Interviewer: The target is UhpB, a sensory histidine kinase from Enterobacteriaceae, and the binder is a 79-residue minibinder.

Target sequence: MYDSVRRLLGRLRPRQLDDLSLEQAVRSLMREMELESRGIVSHLDWRIDEPTLSEGQRVTLFRVCQEGLNNIVKHANASAVTLQGWQQDDRLMLVIEDDGCGLPPGSGQQGFGLAGMRERVKALGGTLAISCTHGTRVSVSLPLRSHHV

Starting binder: MTEEEVEEALRLFGELGIRFNYTIVFDADGVDFPSSLDELERLREAVIRVARNDPEKLRRGLRYIGMMREETLRHLANQ

Where do they meet?

Designer: The binder's first strand pairs with the target's strand running from Thr127 to Cys132. Beside it lie the target's Cys101–Gly106 loop and a helix bearing Leu114, Arg118, Glu119 and Lys122. All structures and binding changes here are computed, not measured. Each design is built on the best so far, the incumbent, and compared with it.

Interviewer: The binder's Leu10 rests on the target's Pro105 and bonds to the Gly106 backbone. Its Arg19 lies against Pro104 and hydrogen-bonds to the Cys101 and Gly102 backbone. How would binding shift with lysine in place of Leu10 and glutamine in place of Arg19?

Designer: It is predicted to weaken greatly, with no reliable pose. Lysine probably suits the proline poorly, and glutamine may lack arginine's reach.

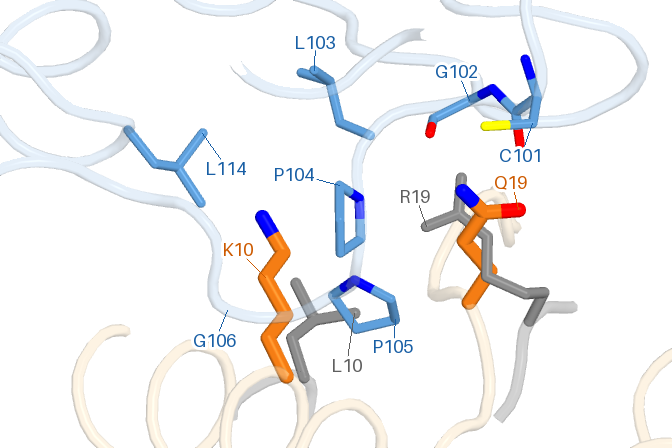
Lys10 and Gln19 overlaid on the incumbent's pose near Pro104 and Pro105, with old side chains gray, new ones orange and target residues blue. In every panel, a dashed line is a polar contact in that particular model; the discussion ignores those that don't recur across predictions.

Interviewer: Asn21 touches the target's Thr133. Is complex formation favoured by tyrosine in place of Asn21, with arginine in place of Leu10?

Designer: Strongly disfavoured in the prediction, and the binder's placement is uncertain. Again a charge replaces the greasy contact with Pro105, though tyrosine's bulk could also matter.

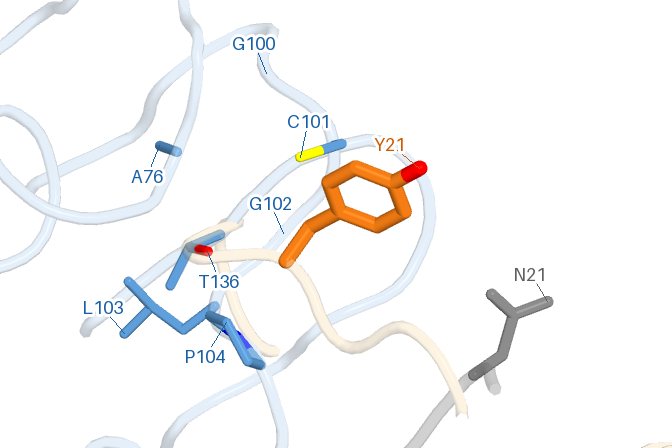
Tyr21 overlaid on the incumbent's pose near the target's Cys101–Pro104.

Interviewer: Glu7 has no steady contact, while Phe26 covers the target's Leu114, Arg118 and Leu128. What's the verdict on methionine in place of Glu7 and leucine in place of Phe26?

Designer: Unfavourable: weaker predicted binding. Met7 reaches Leu114, but Leu26 lets go of it, and Leu10 loses its Gly106 bond. Leucine may fill the site less well than a ring.

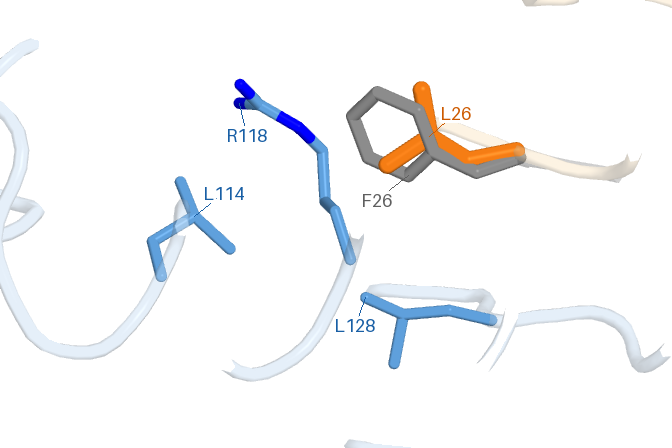
Leu26 with the target's Leu114, Arg118 and Leu128.

Interviewer: Take aspartate in place of Glu7, lysine in place of Asn21 and leucine in place of Met67. Of those, only Asn21 touches the target, at Thr133. Is binding tightened or loosened?

Designer: Tightened, by the look of the model, and this becomes the incumbent. Asp7 forms a salt bridge with Arg118, and the binder's Glu3 adds one with Lys122, though Leu10's Gly106 bond goes. Lys21 still touches Thr133, and Leu67 stays off the target. Charge pairing plausibly helps, but no substitution is isolated.

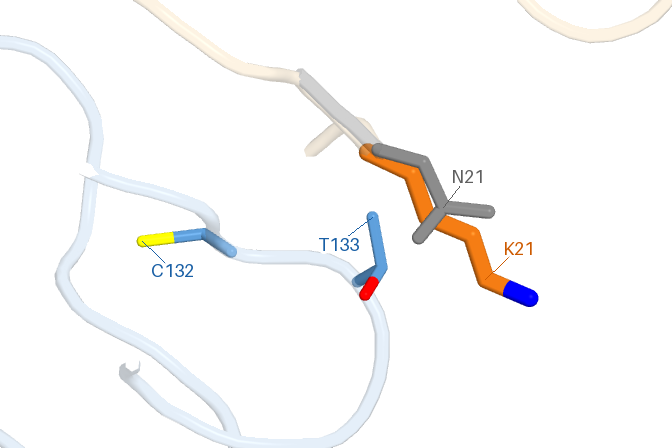
Lys21 with the target's Cys132 and Thr133.

Interviewer: Tyr22 lies against the target's Cys132 and bonds to its backbone and that of Leu103. Thr23 hydrogen-bonds to Ser131. Do glutamate in place of Tyr22 and alanine in place of Thr23 raise, lower or preserve binding?

Designer: They lower predicted binding sharply, leaving no dependable pose. Losing a ring and a hydrogen-bonding hydroxyl may undermine the strand pairing.

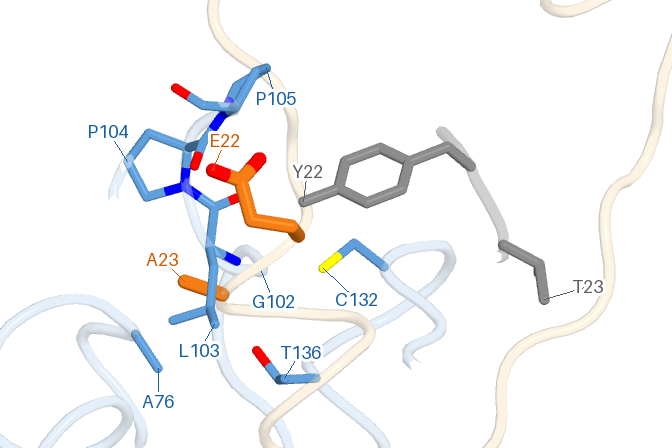
Glu22 and Ala23 overlaid on the incumbent's pose near the target's Leu103 and Cys132.

Interviewer: Leu10 sits on the target's Pro105, which Ile18 only grazes. How would binding shift with alanine in place of Leu10 and valine in place of Ile18?

Designer: It would likely weaken greatly, and the model finds no settled arrangement. Both side chains shrink, probably leaving the proline poorly covered.

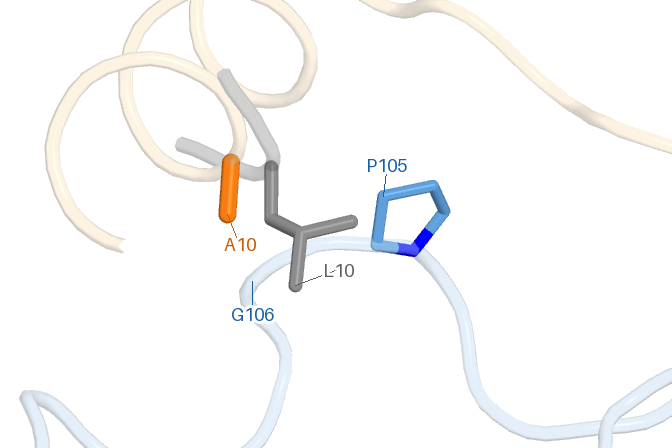
Ala10 overlaid on the incumbent's pose near the target's Pro105 and Gly106.

Interviewer: Phe20 also meets Pro105, and Phe26 now lies against Arg118 and Leu128. Is the complex favoured by tyrosine in place of Phe20 and methionine in place of Phe26?

Designer: Heavily disfavoured, as computed. Met26 keeps those contacts and adds Ile130, but Tyr20 leaves Pro105 and merely brushes Cys132, while Arg19 comes off Pro104. The grip on the target's loop seems to suffer.

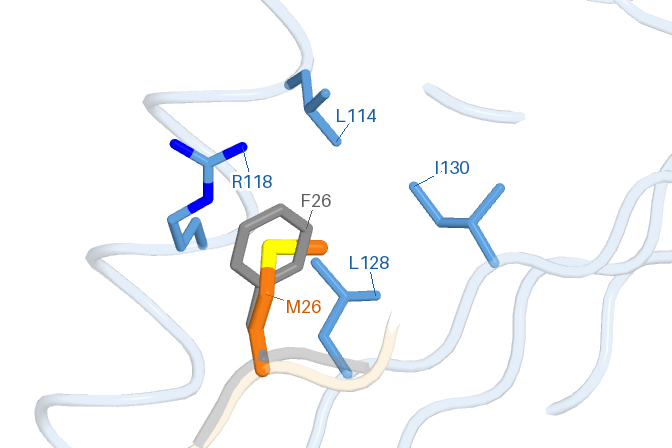
Met26 with the target's Leu114, Arg118, Leu128 and Ile130.

Interviewer: Ile18 grazes the target's Pro105, Tyr22 holds Leu103 and Cys132, and Asp27 touches Thr127. Your verdict on leucine in place of Ile18, aspartate in place of Tyr22 and leucine in place of Asp27?

Designer: Unfavourable: far weaker predicted binding, without a trustworthy pose. Losing the Tyr22 ring again is one suspect among three.

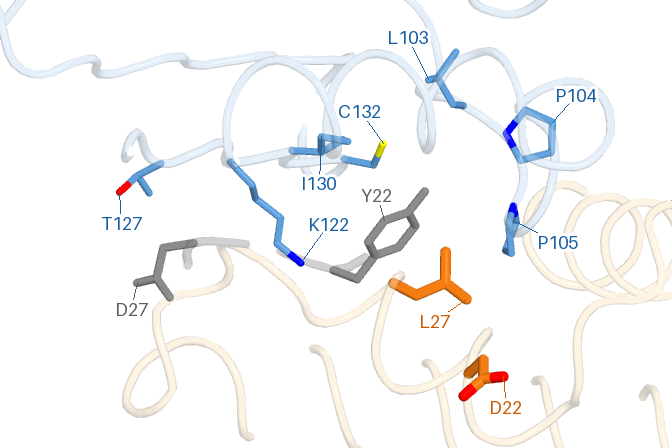
Asp22 and Leu27 overlaid on the incumbent's pose near the target's Cys132 and Thr127.

Interviewer: With isoleucine in place of Leu10 and methionine in place of Phe20, both Pro105 contacts, does binding tighten or loosen?

Designer: It loosens greatly in the model. Ile10 stays on Pro105, but Met20 only skims Cys132, and Arg19 loses Cys101, Gly102 and Pro104. Shape, and not just hydrophobicity, seems to matter at this loop.

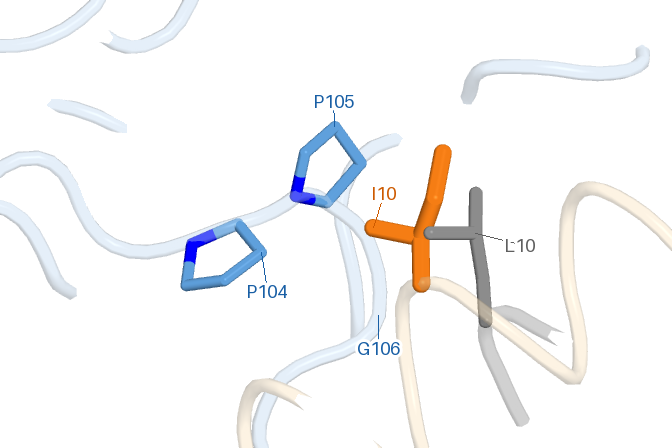
Ile10 with the target's Pro104, Pro105 and Gly106.

Interviewer: Tyr22 rests on the target's Cys132, and Phe26 on Arg118 and Leu128. Do leucine in place of Tyr22 and alanine in place of Phe26 raise or lower binding?

Designer: They lower it steeply in the prediction, with no credible pose. Removing both rings probably strips away too much packing.

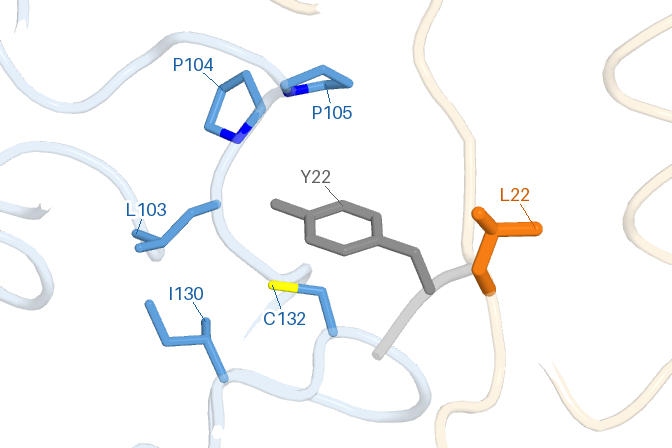
Leu22 overlaid on the incumbent's pose near the target's Leu103, Ile130 and Cys132.

Interviewer: Glu3 pairs with the target's Arg118 and Lys122, Ile24 bonds backbone to backbone with Ile130, and Phe26 does so with Leu128. How would binding shift with leucine in place of Glu3, arginine in place of Ile24 and glycine in place of Phe26?

Designer: It is expected to weaken greatly, and the pose is unresolved. Leucine cannot form salt bridges, and glycine removes the ring and may make the strand floppy.

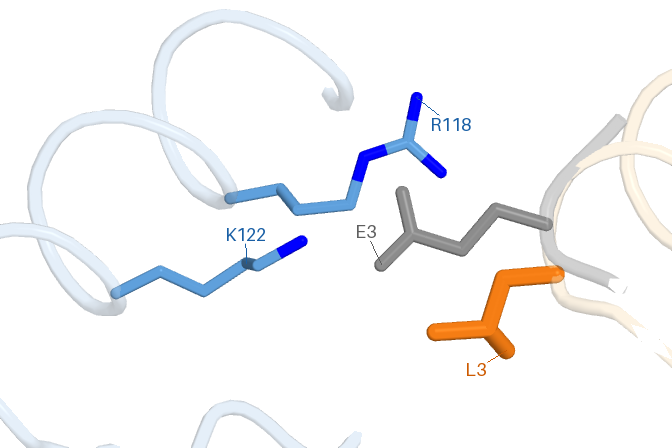
Leu3 overlaid on the incumbent's pose near the target's Arg118 and Lys122.

Interviewer: Pro34, in the binder's second strand, and Glu71, in its third helix, have no steady target contact. Is the complex favoured by arginine in place of Pro34 and alanine in place of Glu71?

Designer: Favoured, the prediction says, and this is the new incumbent. Neither new residue touches the target steadily, so contacts don't explain it. Removing a strand proline might steady the fold.

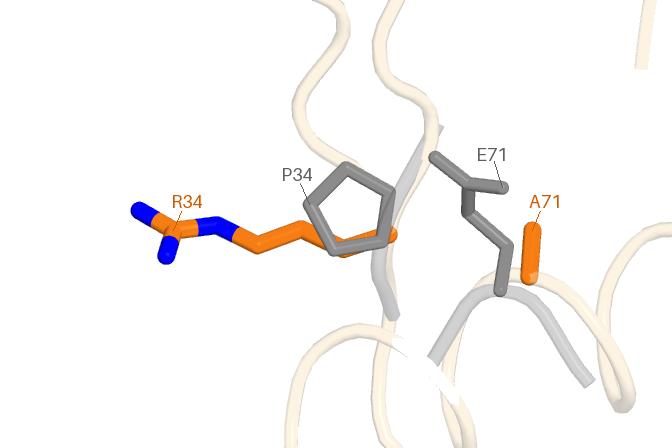
Arg34 and Ala71, with no target residue close enough to draw.

Interviewer: Glu3 bridges to the target's Arg118 and Lys122, close to the like-charged Glu119, and Lys21 touches Thr133. What's the verdict on tyrosine in place of Glu3 and leucine in place of Lys21?

Designer: Unfavourable: much weaker computed binding. Leu21 keeps Thr133, while Tyr3 lies against Leu114, Ala115 and Arg118 and bonds to the Ala115 backbone. But the salt bridges vanish, Asp7's included, as does Arg19's bond to Gly102. The new packing apparently cannot compensate.

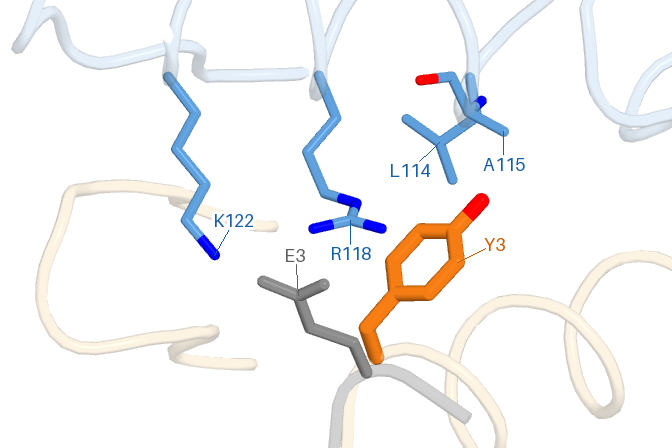
Tyr3 with the target's Leu114, Ala115, Arg118 and Lys122.

Interviewer: Glu3 has those bridges, Arg19 holds the target's Gly102 and Pro104, and Phe26 covers Leu114, Arg118 and Leu128. Is binding tightened by lysine in place of Glu3, methionine in place of Arg19 and methionine in place of Phe26?

Designer: Loosened, going by the model. Lys3 pairs with Glu119 but sits near the positive Arg118. Met19 lies along Gly102, Leu103 and Pro104 without the hydrogen bond, and Met26 trades Leu114 for Ile130. The lost polar contacts may outweigh the gains.

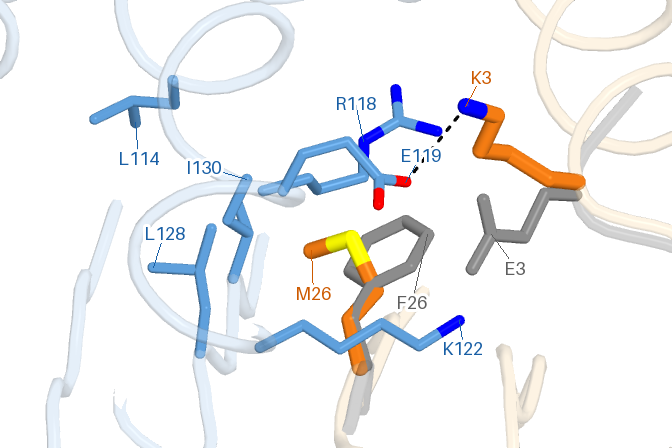
Met26 and Lys3 with the target's Leu114, Arg118, Glu119 and Ile130.

Interviewer: Tyr22 and Ile24 pair with the target's Cys132 and Ile130. Do phenylalanine in place of Tyr22 and serine in place of Ile24 preserve, raise or lower binding?

Designer: They lower predicted binding greatly, and no pose is convincing. The ring survives, so the missing hydroxyl or serine's weaker preference for strands may be responsible.

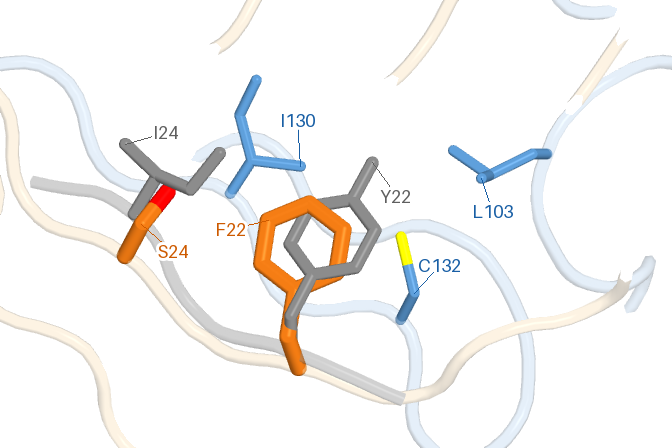
Phe22 and Ser24 with the target's Leu103, Ile130 and Cys132.

Interviewer: Arg19 holds the target's Gly102 and Pro104, and Lys21 touches Thr133. How would binding shift with lysine in place of Arg19 and alanine in place of Lys21?

Designer: It would probably fall a long way, and the model cannot place the binder firmly. Charge alone may not replace arginine's flat, hydrogen-bonding tip, though the shorter Ala21 could also contribute.

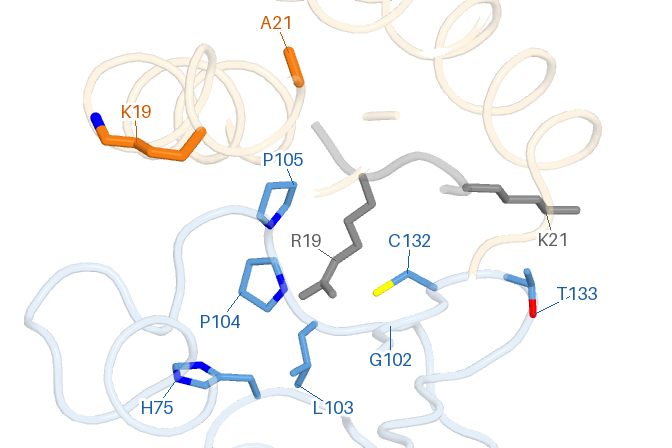
Lys19 and Ala21 overlaid on the incumbent's pose near the target's Gly102, Pro104 and Thr133.

Interviewer: Glu3 and Phe26 both meet the target's Arg118. Is the complex favoured by tyrosine in place of Glu3 and valine in place of Phe26?

Designer: Disfavoured, as modelled. Both still touch Arg118, but the Glu3 and Asp7 salt bridges go. Val26 keeps its backbone bond to Leu128 yet seems too short to pack against that residue or Leu114.

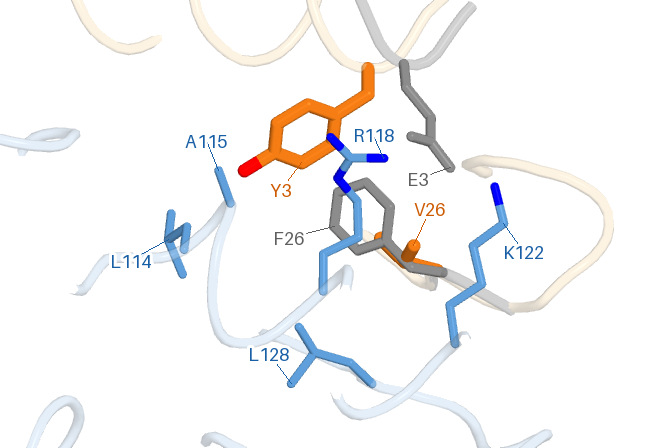
Val26 and Tyr3 with the target's Leu114, Arg118 and Leu128.

Interviewer: Besides Glu3's bridges, Gly14 grazes the target's Pro105 and Phe20 now just brushes Cys132. Your verdict on lysine in place of Glu3, alanine in place of Gly14 and glutamine in place of Phe20?

Designer: Unfavourable: far weaker predicted binding, with the pose in doubt. The charge reversal may repel Arg118, and the other substitutions may disturb the fit against the target's loop.

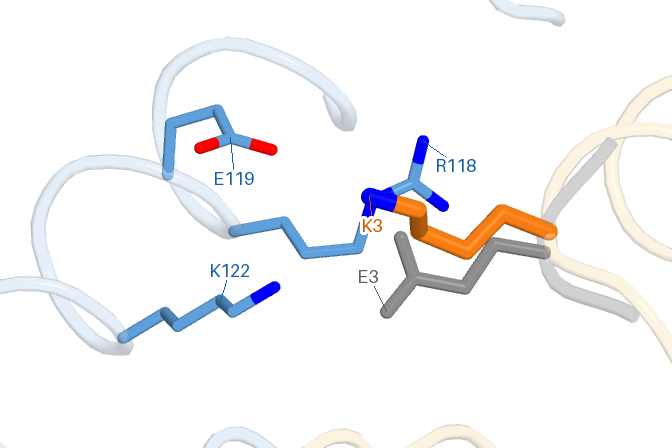
Lys3 overlaid on the incumbent's pose near the target's Arg118, Glu119 and Lys122.

Interviewer: Leu10 sits on the target's Pro105, and Ile24 pairs with Ile130. With isoleucine in place of Leu10 and arginine in place of Ile24, is binding tightened or loosened?

Designer: Loosened greatly, the model suggests. Arg24 keeps the backbone bond, but Ile10 only skims Gly106. The Glu3–Lys122, Asp7–Arg118 and Arg19–Gly102 links all break, suggesting a wider shift in fit.

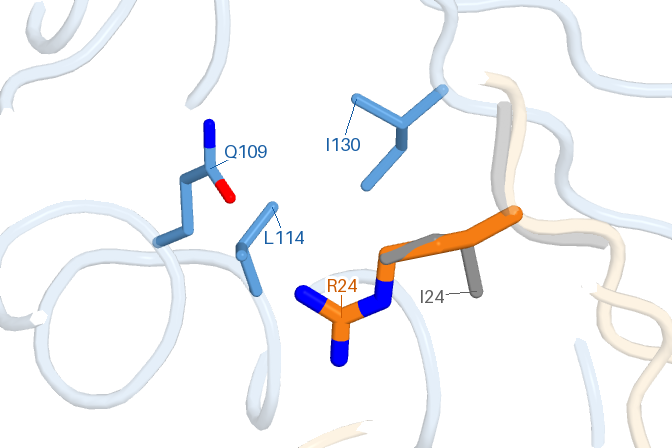
Arg24 with the target's Gln109, Leu114 and Ile130.

Interviewer: Which design comes out best?

Designer: The one carrying Asp7, Lys21, Arg34, Leu67 and Ala71. It is predicted to bind far better than the start, with a confidently modelled interface.

Its sequence: MTEEEVDEALRLFGELGIRFKYTIVFDADGVDFRSSLDELERLREAVIRVARNDPEKLRRGLRYIGLMREATLRHLANQ

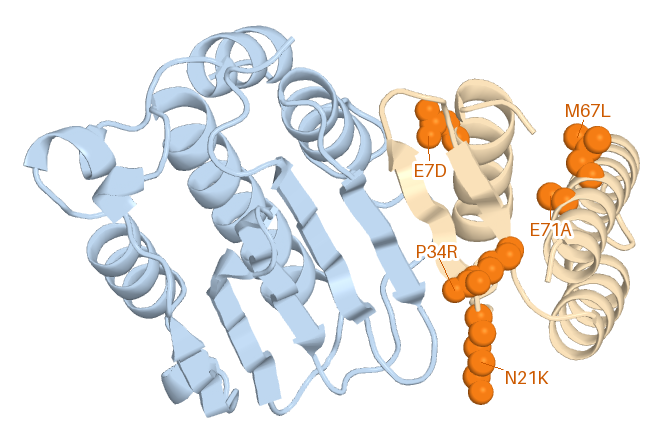
The final complex, with the target pale blue, the binder pale orange and side chains that differ from the start as orange spheres.

Interviewer: What does this target want from a binder?

Designer: The predictions favour a strand whose backbone pairs with the target's Cys132, Ile130 and Leu128, carrying Tyr22, Thr23 to bond with Ser131, Ile24, and the Phe26 ring over Leu114, Arg118 and Leu128. They favour acids at binder positions 3 and 7, facing Arg118 and Lys122. At the target's loop they favour Leu10 on Pro105 and Arg19 at Gly102 and Pro104, with Phe20 retained.

They argue against removing or reversing the charge at position 3, shrinking or charging positions 10 and 22, and replacing Phe26 with a smaller or flexible side chain. Because the substitutions always come in groups, each preference is an inference.